User: What chemical problem does this site pose? It lies on an ABC transporter substrate-binding protein from Brevibacillus, and my binder is an antibody Fv.

Target: MTGREDKANEWIAEWDKKIAEAKPKVQAAVGDKTVSILQPYAKGIYAFGHNFGRGGDILYGEFQLKAPNAVQKETIDSNTGWAEVSLETLPDFAGDYIFTSGWSGDDTNPESVYSTNVWKGLSAVKKNKVFQIDRKGSYFNDPISLEAQLTFIVEKLT

Starting Fv: VH: QVQLVESGGGLVQPGGSLRLSCAASGFTFEDYGMSWVRQAPGKGLEWVSAIFSDSDRTYYADSVKGRFTISRDNSKNTLYLQMNSLRAEDTAVYYCARLDYDAPPHMAEIVWGQGTLVTVSS VL: QSALTQPASVSGSPGQSITISCTGTSSDVRFELPVSWYQQHPGKAPKLMIYGDSSRPSGVSNRFSGSKSGNTASLTISGLQAGDEADYYCSSPSIIYGSIVFGTGTKVEIK

This is the structural model for those sequences.
């Protein structure tokens, strides 16, 4: 076994400990409330499930938190793992908590969504339960990024 | 239009060094992770190295670790690969690649350059 | 393991459908790893055909479809055409190592 494989196995063991310590606290604090991963952009909104980064592996995978039914059906249970969301259907995809990611620039400016009455009317928005994961760590699944995502998620949900 | 143009390939003897460059245009370079992927003649694709947008996080394949250094200059929209202690098995076409993780039409997409040939031969 | 396993070649007749398999995922299955598929004609750079297991980029024919079940991903090409004759590679991120893993490659032949 190479030294790189040994370091990876050690990281996984430490990760499992961190999850085991955080999971009961997060589940108790969230209870039956739902969590969405939504990324507004210049032309619309994406919803993400458990396998497209942005905290989904932690929120839905490790912590087994609930998604709104529309998110569950159209992302987590779907072959694609993500869905395009219209402003008309946005309330069905918006959970009690919304995690969003940063963007890399060009066609990702979300202001066309954030300025709408539909967005502003969401329960999570009115209750200040919209949390933006740091762009540099929101998408990448390396150990440093995953640890930053975990810390942020625990901070915001507890 | 997104473009990636590799340069700096050539013929070099074993133990020698080369520096590859990749000029990027048509996108906000500093927002994207970048990667090098190589293909030996008649062989498949092999990932070589990646650098995240923050320039401080770099990753290397075991076959090149300690010999190759990936870097980027965001002010020049340029990605680099410094290759030292070259071996015959490093002979390949080297592709510059942009990693896109922001949105599904771009998510996990690799946008490729045309490649630059490195030949390591005595 | 350093590569995802693909068959060395797959052949079919014009108009038929073929499926290319891609097997061998990370031992840590809790971090689901999206699979991409690339088409490469001789002397050309690879072209993205499928990302995120099953999504097609703009401009890619709906004759190309992807799926994943367990640790095996599949690329299906329906309505085979002469232009589909190429090498095909799957790829997947390796979260544990901070790297990208490519498949061994499959030559598609039209007979």
């Amino acid at each position: 076994m190479t030294g790189r494989e040994d370091k990876a196995n050690e990281w996984i063991a430490e990760w499992d400990k961190k999850i085991a310590e955080a999971k009961p606290k997060v589940q108790a604090a969230v209870g039956d409330k739902t969590v969405s991963i939504l990324q507004p952009y210049a032309k619309g909104i994406y919803a993400f499930g458990h396998n497209f980064g942005r905290g989904g592996d932690i929120l839905y995978g490790e912590f087994q938190l609930k998604a709104p039914n529309a998110v569950q059906k159209e992302t987590i249970d779907s072959n694609t793992g993500w869905a395009e969301v219209s402003l008309e259907t946005l309330p069905d995809f918006a959970g009690d908590y919304i995690f969003t990611s940063g963007w890399s620039g060009d066609d990702t400016n979300p202001e066309s969504v954030y300025s709408t009455n539909v967005w502003k009317g969401l329960s999570a928005v009115k209750k200040n339960k919209v949390f933006q994961i740091d762009r540099k760590g929101s998408y990448f699944n390396d150990p440093i990024s995953l640890e930053a995502q975990l810390t942020f998620i625990v901070e915001k949900l507890t | 239009q997104v473009q990636l143009v590799e340069s700096g390939g050539g013929l070099v003897q074993p133990g020698g060094s080369l520096r590859l460059s990749c000029a990027a245009s048509g996108f906000t370079f500093e927002d994207y992770g970048m990667s090098w992927v190589r293909q030996a003649p008649g062989k498949g694709l092999e990932w070589v190295s990646a650098i995240f947008s923050d320039s401080d996080r770099t990753y290397y394949a075991d076959s090149v670790k300690g010999r190759f250094t990936i870097s980027r200059d965001n002010s020049k929209n340029t990605l680099y690969l410094q290759m030292n202690s070259l071996r015959a098995e490093d002979t390949a076409v080297y592709y510059c690649a942009r990693l896109d993780y922001d949105a599904p039409p771009h998510m996990a997409e690799i946008v490729w350059g045309q490649g630059t040939l490195v030949t390591v031969s005595s | 393991q350093s590569a995802l396993t693909q068959p060395a070649s797959v052949s079919g007749s014009p108009g038929q459908s073929i499926t290319i398999s891609c097997t061998g995922t990370s031992s840590d299955v809790r971090f689901e790893l999206p699979v991409s598929w690339y088409q490469q004609h001789p002397g050309k750079a690879p072209k993205l055909m499928i990302y995120g297991d099953s999504s097609r980029p703009s401009g890619v024919s709906n004759r190309f479809s992807g799926s994943k079940s367990g640790n095996t991903a599949s690329l299906t090409i329906s309505g085979l055409q002469a232009g589909d004759e190429a090498d095909y590679y799957c790829s997947s991120p390796s979260i544990i190592y901070g790297s990208i893993v490519f498949g061994t490659g499959t030559k598609v032949e039209i007979k």

Advisor: The site mixes aromatic side chains with charges of both signs, spread over helices, strands and loops. A binder has to cover the rings while leaving nearby polar groups with partners or water. All structures and binding effects here are computed, not measured. Numbering is sequential along each chain, rather than by an antibody scheme.

User: What happens with heavy Y101D + heavy E109R + light I95G + light Y97L?

Advisor: This mutant is predicted to be damaging. Originally, heavy Tyr101 rests against target Tyr139 and Phe140, and light Tyr97 against target Arg4. Light Ile95 only grazes the target, and heavy Glu109 has no lasting contact. The mutant cannot be placed reliably, but trading a ring for a carboxylate beside aromatics is a plausible cost.

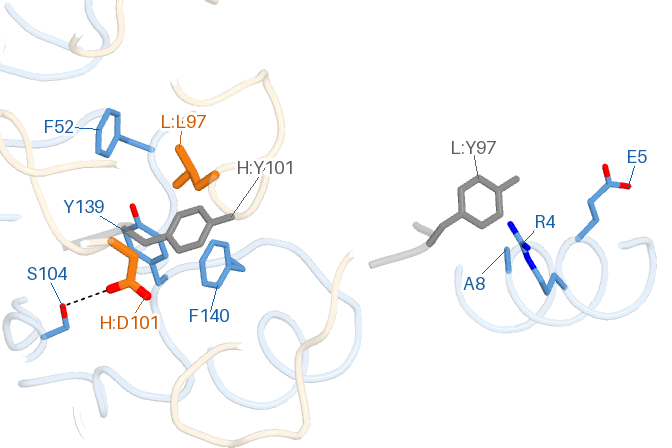
Heavy Y101D and light Y97L are shown near target Tyr139, Phe140 and Arg4, with old side chains gray, new ones orange and target residues blue. Each close-up shows one of several predicted models, with close polar atoms joined by dashes; the discussion ignores those that don't recur across predictions.

User: And heavy P104E + light R30L?

Advisor: Predicted binding is reduced. Heavy Pro104 lies against target Tyr46, and light Arg30 forms salt bridges with target Asp16 and Glu62. The new arrangement is uncertain, though leucine cannot pair with those acids.

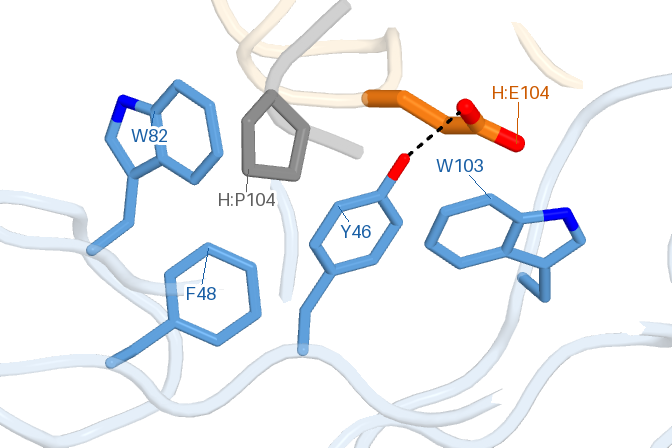
Heavy P104E is shown with target Tyr46, Phe48, Trp82 and Trp103.

User: What if it is light R30L + light I96P?

Advisor: This pair is predicted to weaken binding. The arginine is again removed, along with light Ile96, which touches target Ala8. No dependable binding mode emerges. The shared R30L suggests that the salt bridges matter, without isolating their effect.

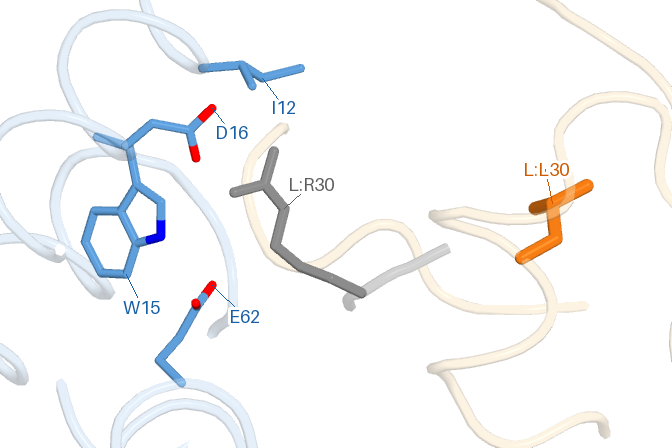
Light R30L is overlaid on the starting complex beside target Asp16 and Glu62.

User: How does heavy H106E + light I96L fare?

Advisor: The modelled interface improves, and this mutant becomes the current lead. Heavy His106 has no stable partner, whereas Glu106 lies against target Tyr46 and hydrogen-bonds to it, despite the like charge of target Glu84 nearby. Light Leu96 keeps the contact with target Ala8. The heavy Ala103 backbone gains a hydrogen bond to target Arg54, while heavy Tyr32 loses one to target Ser104. The glutamate is the likelier contributor, though neither replacement appears alone.

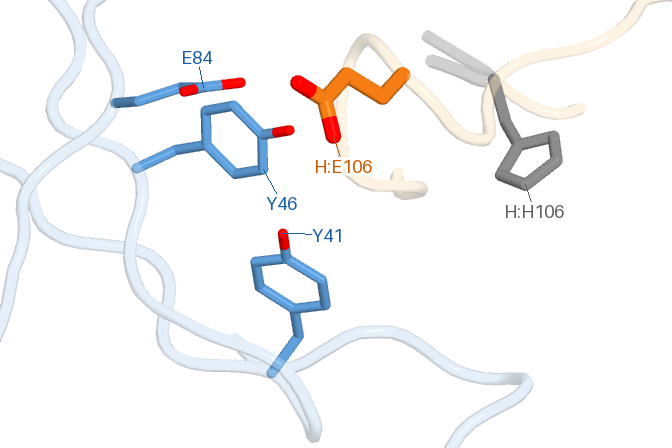
Heavy H106E is shown with target Tyr41, Tyr46 and Glu84.

User: On that background, what about heavy S53D + light P93R?

Advisor: These are predicted to be harmful. Heavy Asp53, like the serine, only brushes target Lys136, and now Phe140 too. Light Pro93 sits against target Asn141, which the arginine merely skims. Heavy Tyr59 and Asp62 lose packing on target Asp142 and Arg4, and heavy Tyr101 loses its backbone hydrogen bond to target Arg54. The added charges seem to loosen the fit without finding partners.

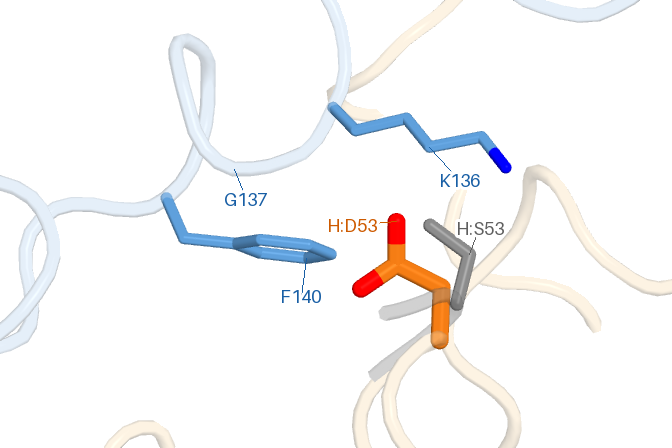
Heavy S53D is shown with target Lys136 and Phe140.

User: Heavy Y59R + light S94V?

Advisor: The modelled interface deteriorates sharply. In the current lead, heavy Tyr59 both rests on and hydrogen-bonds to target Asp142, while light Ser94 hardly meets target Asn141. Arginine might seem a natural partner for that acid, but no credible complex results. The ring's shape may matter as well as its hydroxyl.

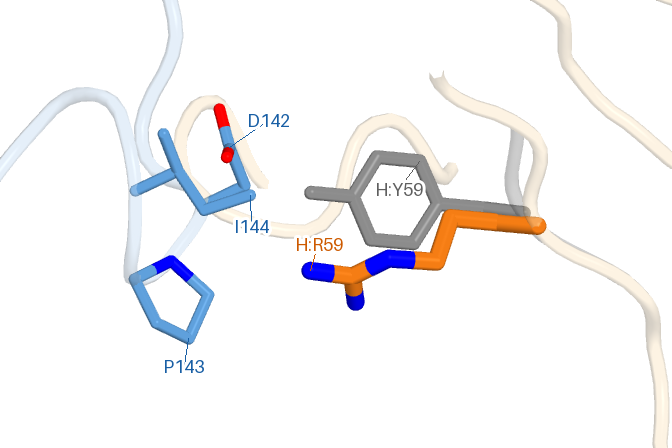
Heavy Y59R is overlaid on the current lead's complex beside target Asp142 and Ile144.

User: What follows from heavy Y101D + heavy P105Y?

Advisor: Predicted binding is greatly reduced. Heavy Tyr101 contacts target Phe140, and heavy Pro105 nestles among target Tyr46, Phe48 and Trp82. The mutant's position is unresolved. Aspartate removes an aromatic surface, and tyrosine may be too large for the proline's niche.

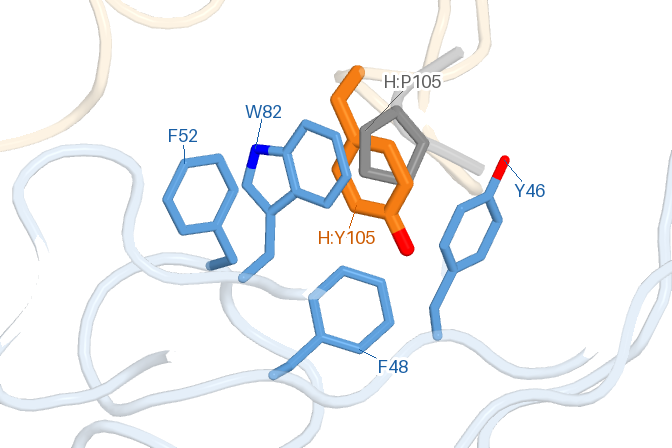
Heavy P105Y is shown with target Tyr46, Phe48 and Trp82.

User: Consider heavy Y59S + heavy A103K + light Y51N + light Y97D.

Advisor: The set is predicted to be severely damaging. It removes the rings of heavy Tyr59, light Tyr51 and light Tyr97 from target Asp142, Phe52 and Arg4, respectively. It also puts lysine where the heavy backbone bonds to the positively charged target Arg54. With no trustworthy geometry, these possible costs cannot be separated.

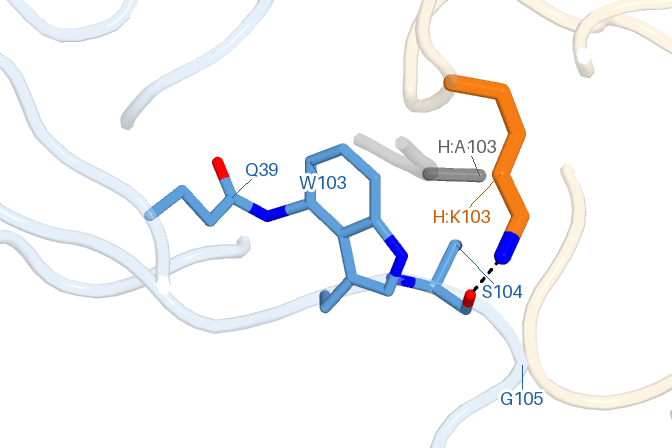
Heavy A103K is shown with target Gln39, Trp103 and Ser104.

User: And heavy S53T + R57F + D102E + E106D?

Advisor: Together they are predicted to weaken binding. Heavy Glu102 keeps the aspartate's hydrogen bonds to target Arg54 and Ser104, adding a salt bridge to target Arg135 and packing on Tyr139. Heavy Thr53 remains peripheral. However, heavy Phe57 retains only the contact with target Ile144, giving up the arginine's salt bridge to Asp142 and hydrogen bond to Ser145. The shorter heavy Asp106 lets go of target Tyr46. These losses apparently outweigh the gains.

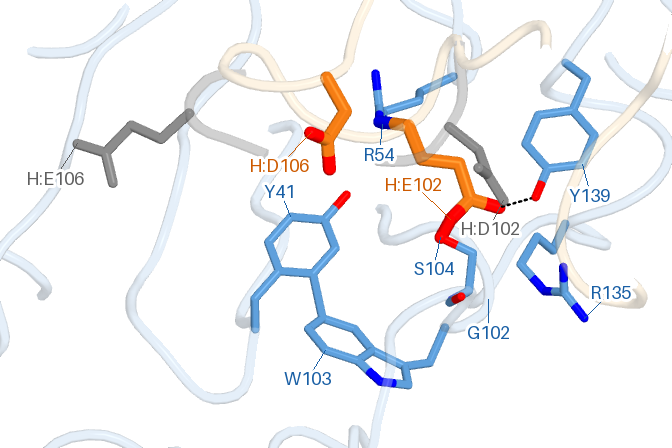
Heavy D102E and E106D are shown with target Tyr41, Arg54, Ser104, Arg135 and Tyr139.

User: What about heavy F52L + heavy E106H + light S94D + light L96I?

Advisor: This is predicted to be very harmful. It reverses the current lead's replacements, removing the glutamate that bonds to target Tyr46, and takes the heavy Phe52 ring off target Phe140 and Asp142. It also adds an acid near target Asn141. The resulting contacts are too uncertain to single out a cause.

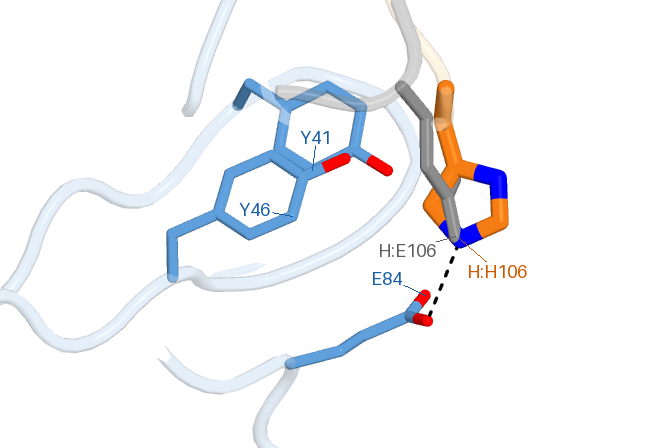
Heavy E106H is shown with target Tyr41, Tyr46 and Glu84.

User: How about heavy Y32L + heavy D100F + light F31L + light Y51P?

Advisor: The modelled interface deteriorates. Light Phe31 and Tyr51 lean on target Trp15 and Phe52, whereas heavy Tyr32 and Asp100 make little or no contact. The mutant settles into no clear orientation, but leucine and proline probably cover those target rings less well.

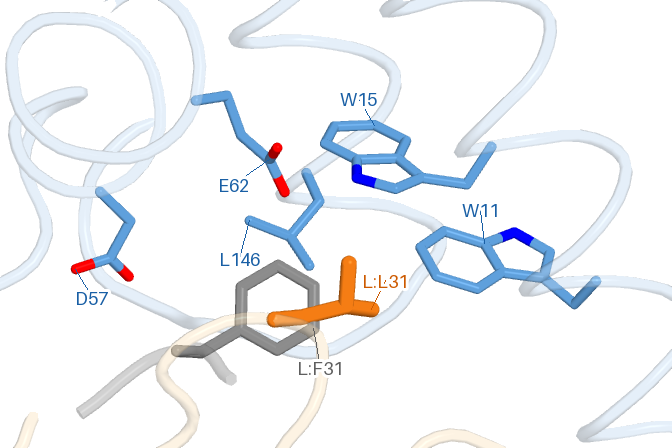
Light F31L is shown with target Trp11, Trp15 and Leu146.

User: Heavy E30W + Y59V + D102T + P104S?

Advisor: These are predicted to weaken binding substantially. Heavy Glu30 has no regular partner, but heavy Tyr59 holds target Asp142, heavy Asp102 bonds to target Arg54 and Ser104, and heavy Pro104 fits against target Tyr46 and Trp103. No reliable structure shows what survives, though disturbing several anchors together could explain the drop.

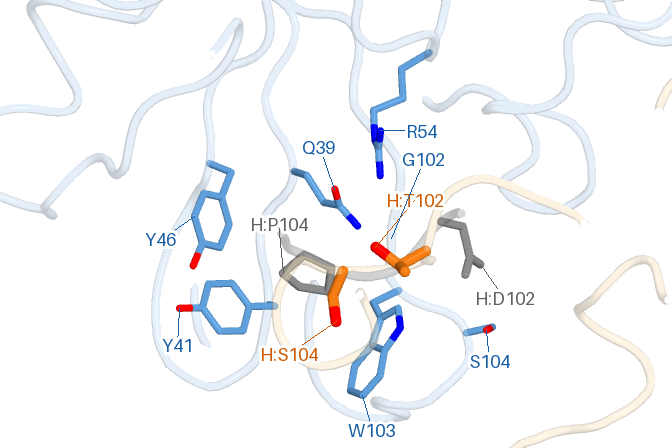
Heavy D102T and P104S are overlaid on the current lead's complex near target Tyr46, Arg54, Trp103 and Ser104.

User: What does heavy F52Y + A103F do?

Advisor: Predicted binding is reduced. The pair adds a hydroxyl to the ring meeting target Phe140 and Asp142, and bulk where the backbone meets target Arg54. Either could crowd the interface, though the mutant's placement is too doubtful to tell.

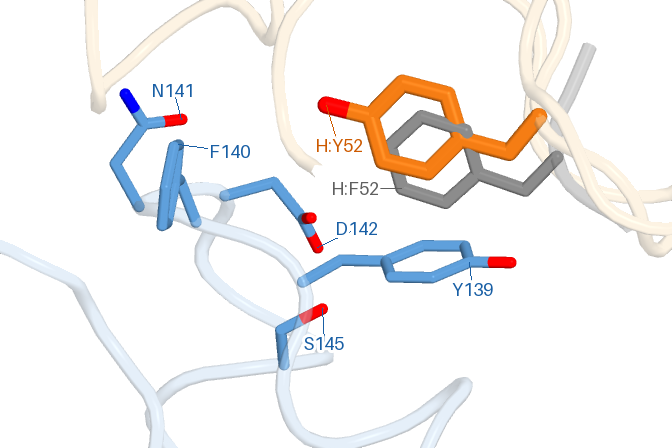
Heavy F52Y is shown with target Tyr139, Phe140 and Asp142.

User: And heavy D100L + A103S?

Advisor: This pair is predicted to be damaging. Neither residue at heavy position 100 holds the target. Heavy Ser103 only grazes target Arg54, and the backbone hydrogen bonds to it from heavy positions 101, 102 and 103 disappear. Heavy Tyr59 also loses packing on target Asp142. A shift in the shape of CDR-H3 could account for this.

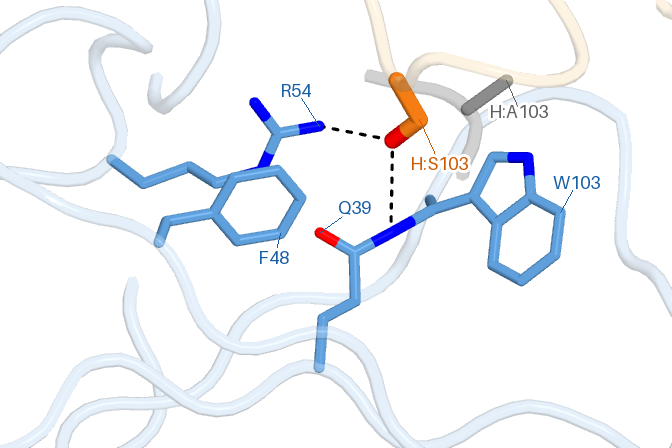
Heavy A103S is shown with target Gln39, Arg54 and Trp103.

User: What of heavy Y59R + heavy Y101R + light E32K + light I95F?

Advisor: They are predicted to be harmful. Arginines displace the tyrosines on target Asp142 and Phe140, and lysine reverses the charge of a residue hydrogen-bonded to target His50. Phenylalanine enlarges a side chain already against target Trp11 and Leu146. The new contacts cannot be established, so lost packing and crowding remain conjectures.

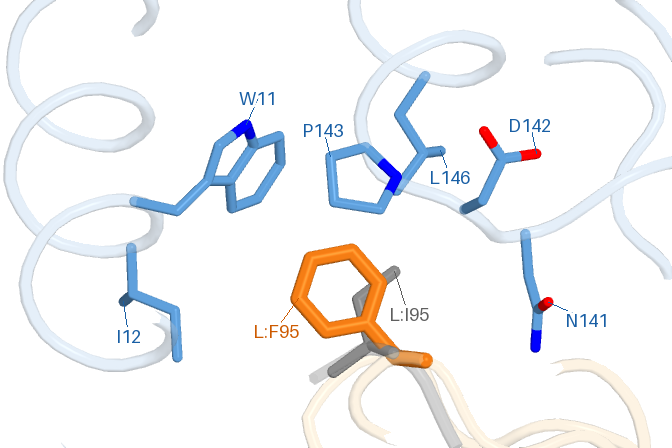
Light I95F is shown with target Trp11, Asp142 and Leu146.

User: How does heavy G33D + heavy Y101F + light Y51W + light P93V fare?

Advisor: The modelled interface improves greatly, making this the current lead. Heavy Phe101 covers target Tyr139 as well as Phe140, though the backbone bond to target Arg54 goes. Light Trp51 keeps target Phe52 and also reaches Tyr139. Heavy Asp33 only skims target Phe140, and light Val93 gives up the proline's contact with target Asn141.

Elsewhere, heavy Asp100 gains packing and a hydrogen bond with target Trp103, and heavy Tyr32 bonds to the target Gly105 backbone, while heavy Tyr59, Asp62 and Glu106 lose some packing. Fuller aromatic coverage is a plausible explanation, but no replacement is isolated.

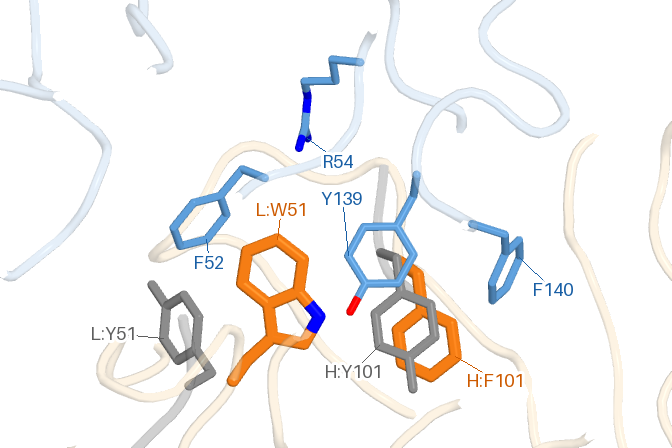
Heavy Y101F and light Y51W are shown with target Phe52, Arg54, Tyr139 and Phe140.

User: Which design is best overall?

Advisor: That mutant, carrying heavy G33D + Y101F + H106E and light Y51W + P93V + I96L. It is predicted to bind far better than the start, with moderate confidence in its interface.

Final Fv: VH: QVQLVESGGGLVQPGGSLRLSCAASGFTFEDYDMSWVRQAPGKGLEWVSAIFSDSDRTYYADSVKGRFTISRDNSKNTLYLQMNSLRAEDTAVYYCARLDFDAPPEMAEIVWGQGTLVTVSS VL: QSALTQPASVSGSPGQSITISCTGTSSDVRFELPVSWYQQHPGKAPKLMIWGDSSRPSGVSNRFSGSKSGNTASLTISGLQAGDEADYYCSSVSILYGSIVFGTGTKVEIK

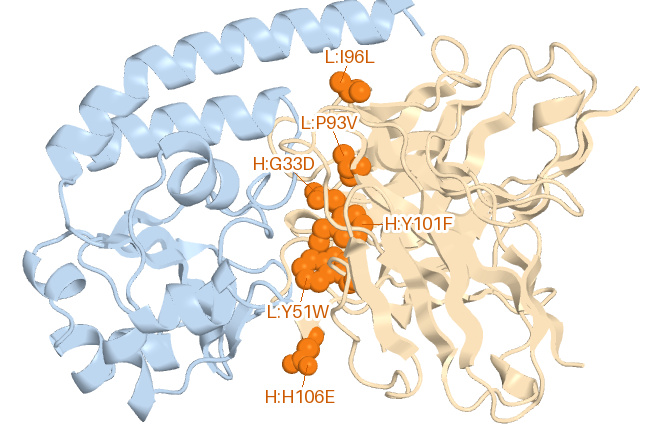
The whole final complex is shown with the target pale blue, the binder pale orange and side chains differing from the start as orange spheres.

User: So what does this target want from a binder?

Advisor: The predictions favor aromatic side chains at heavy 52, heavy 101 and light 51 around target Phe52, Tyr139 and Phe140, and at light 31 against target Trp11 and Trp15. They favor compact heavy Ala103, Pro104 and Pro105 among target Tyr46, Phe48, Trp82 and Trp103, with the CDR-H3 backbone bonded to target Arg54.

Among polar contacts, they favor light Arg30 at target Asp16 and Glu62, heavy Arg57 and Tyr59 at target Asp142, an acid at heavy 102 by target Ser104, and a glutamate at heavy 106 long enough to reach target Tyr46.

They disfavor swapping interface rings for charged or small residues, enlarging the CDR-H3 tip and removing the paired arginines. Since every mutant combines replacements, each of these preferences remains an inference.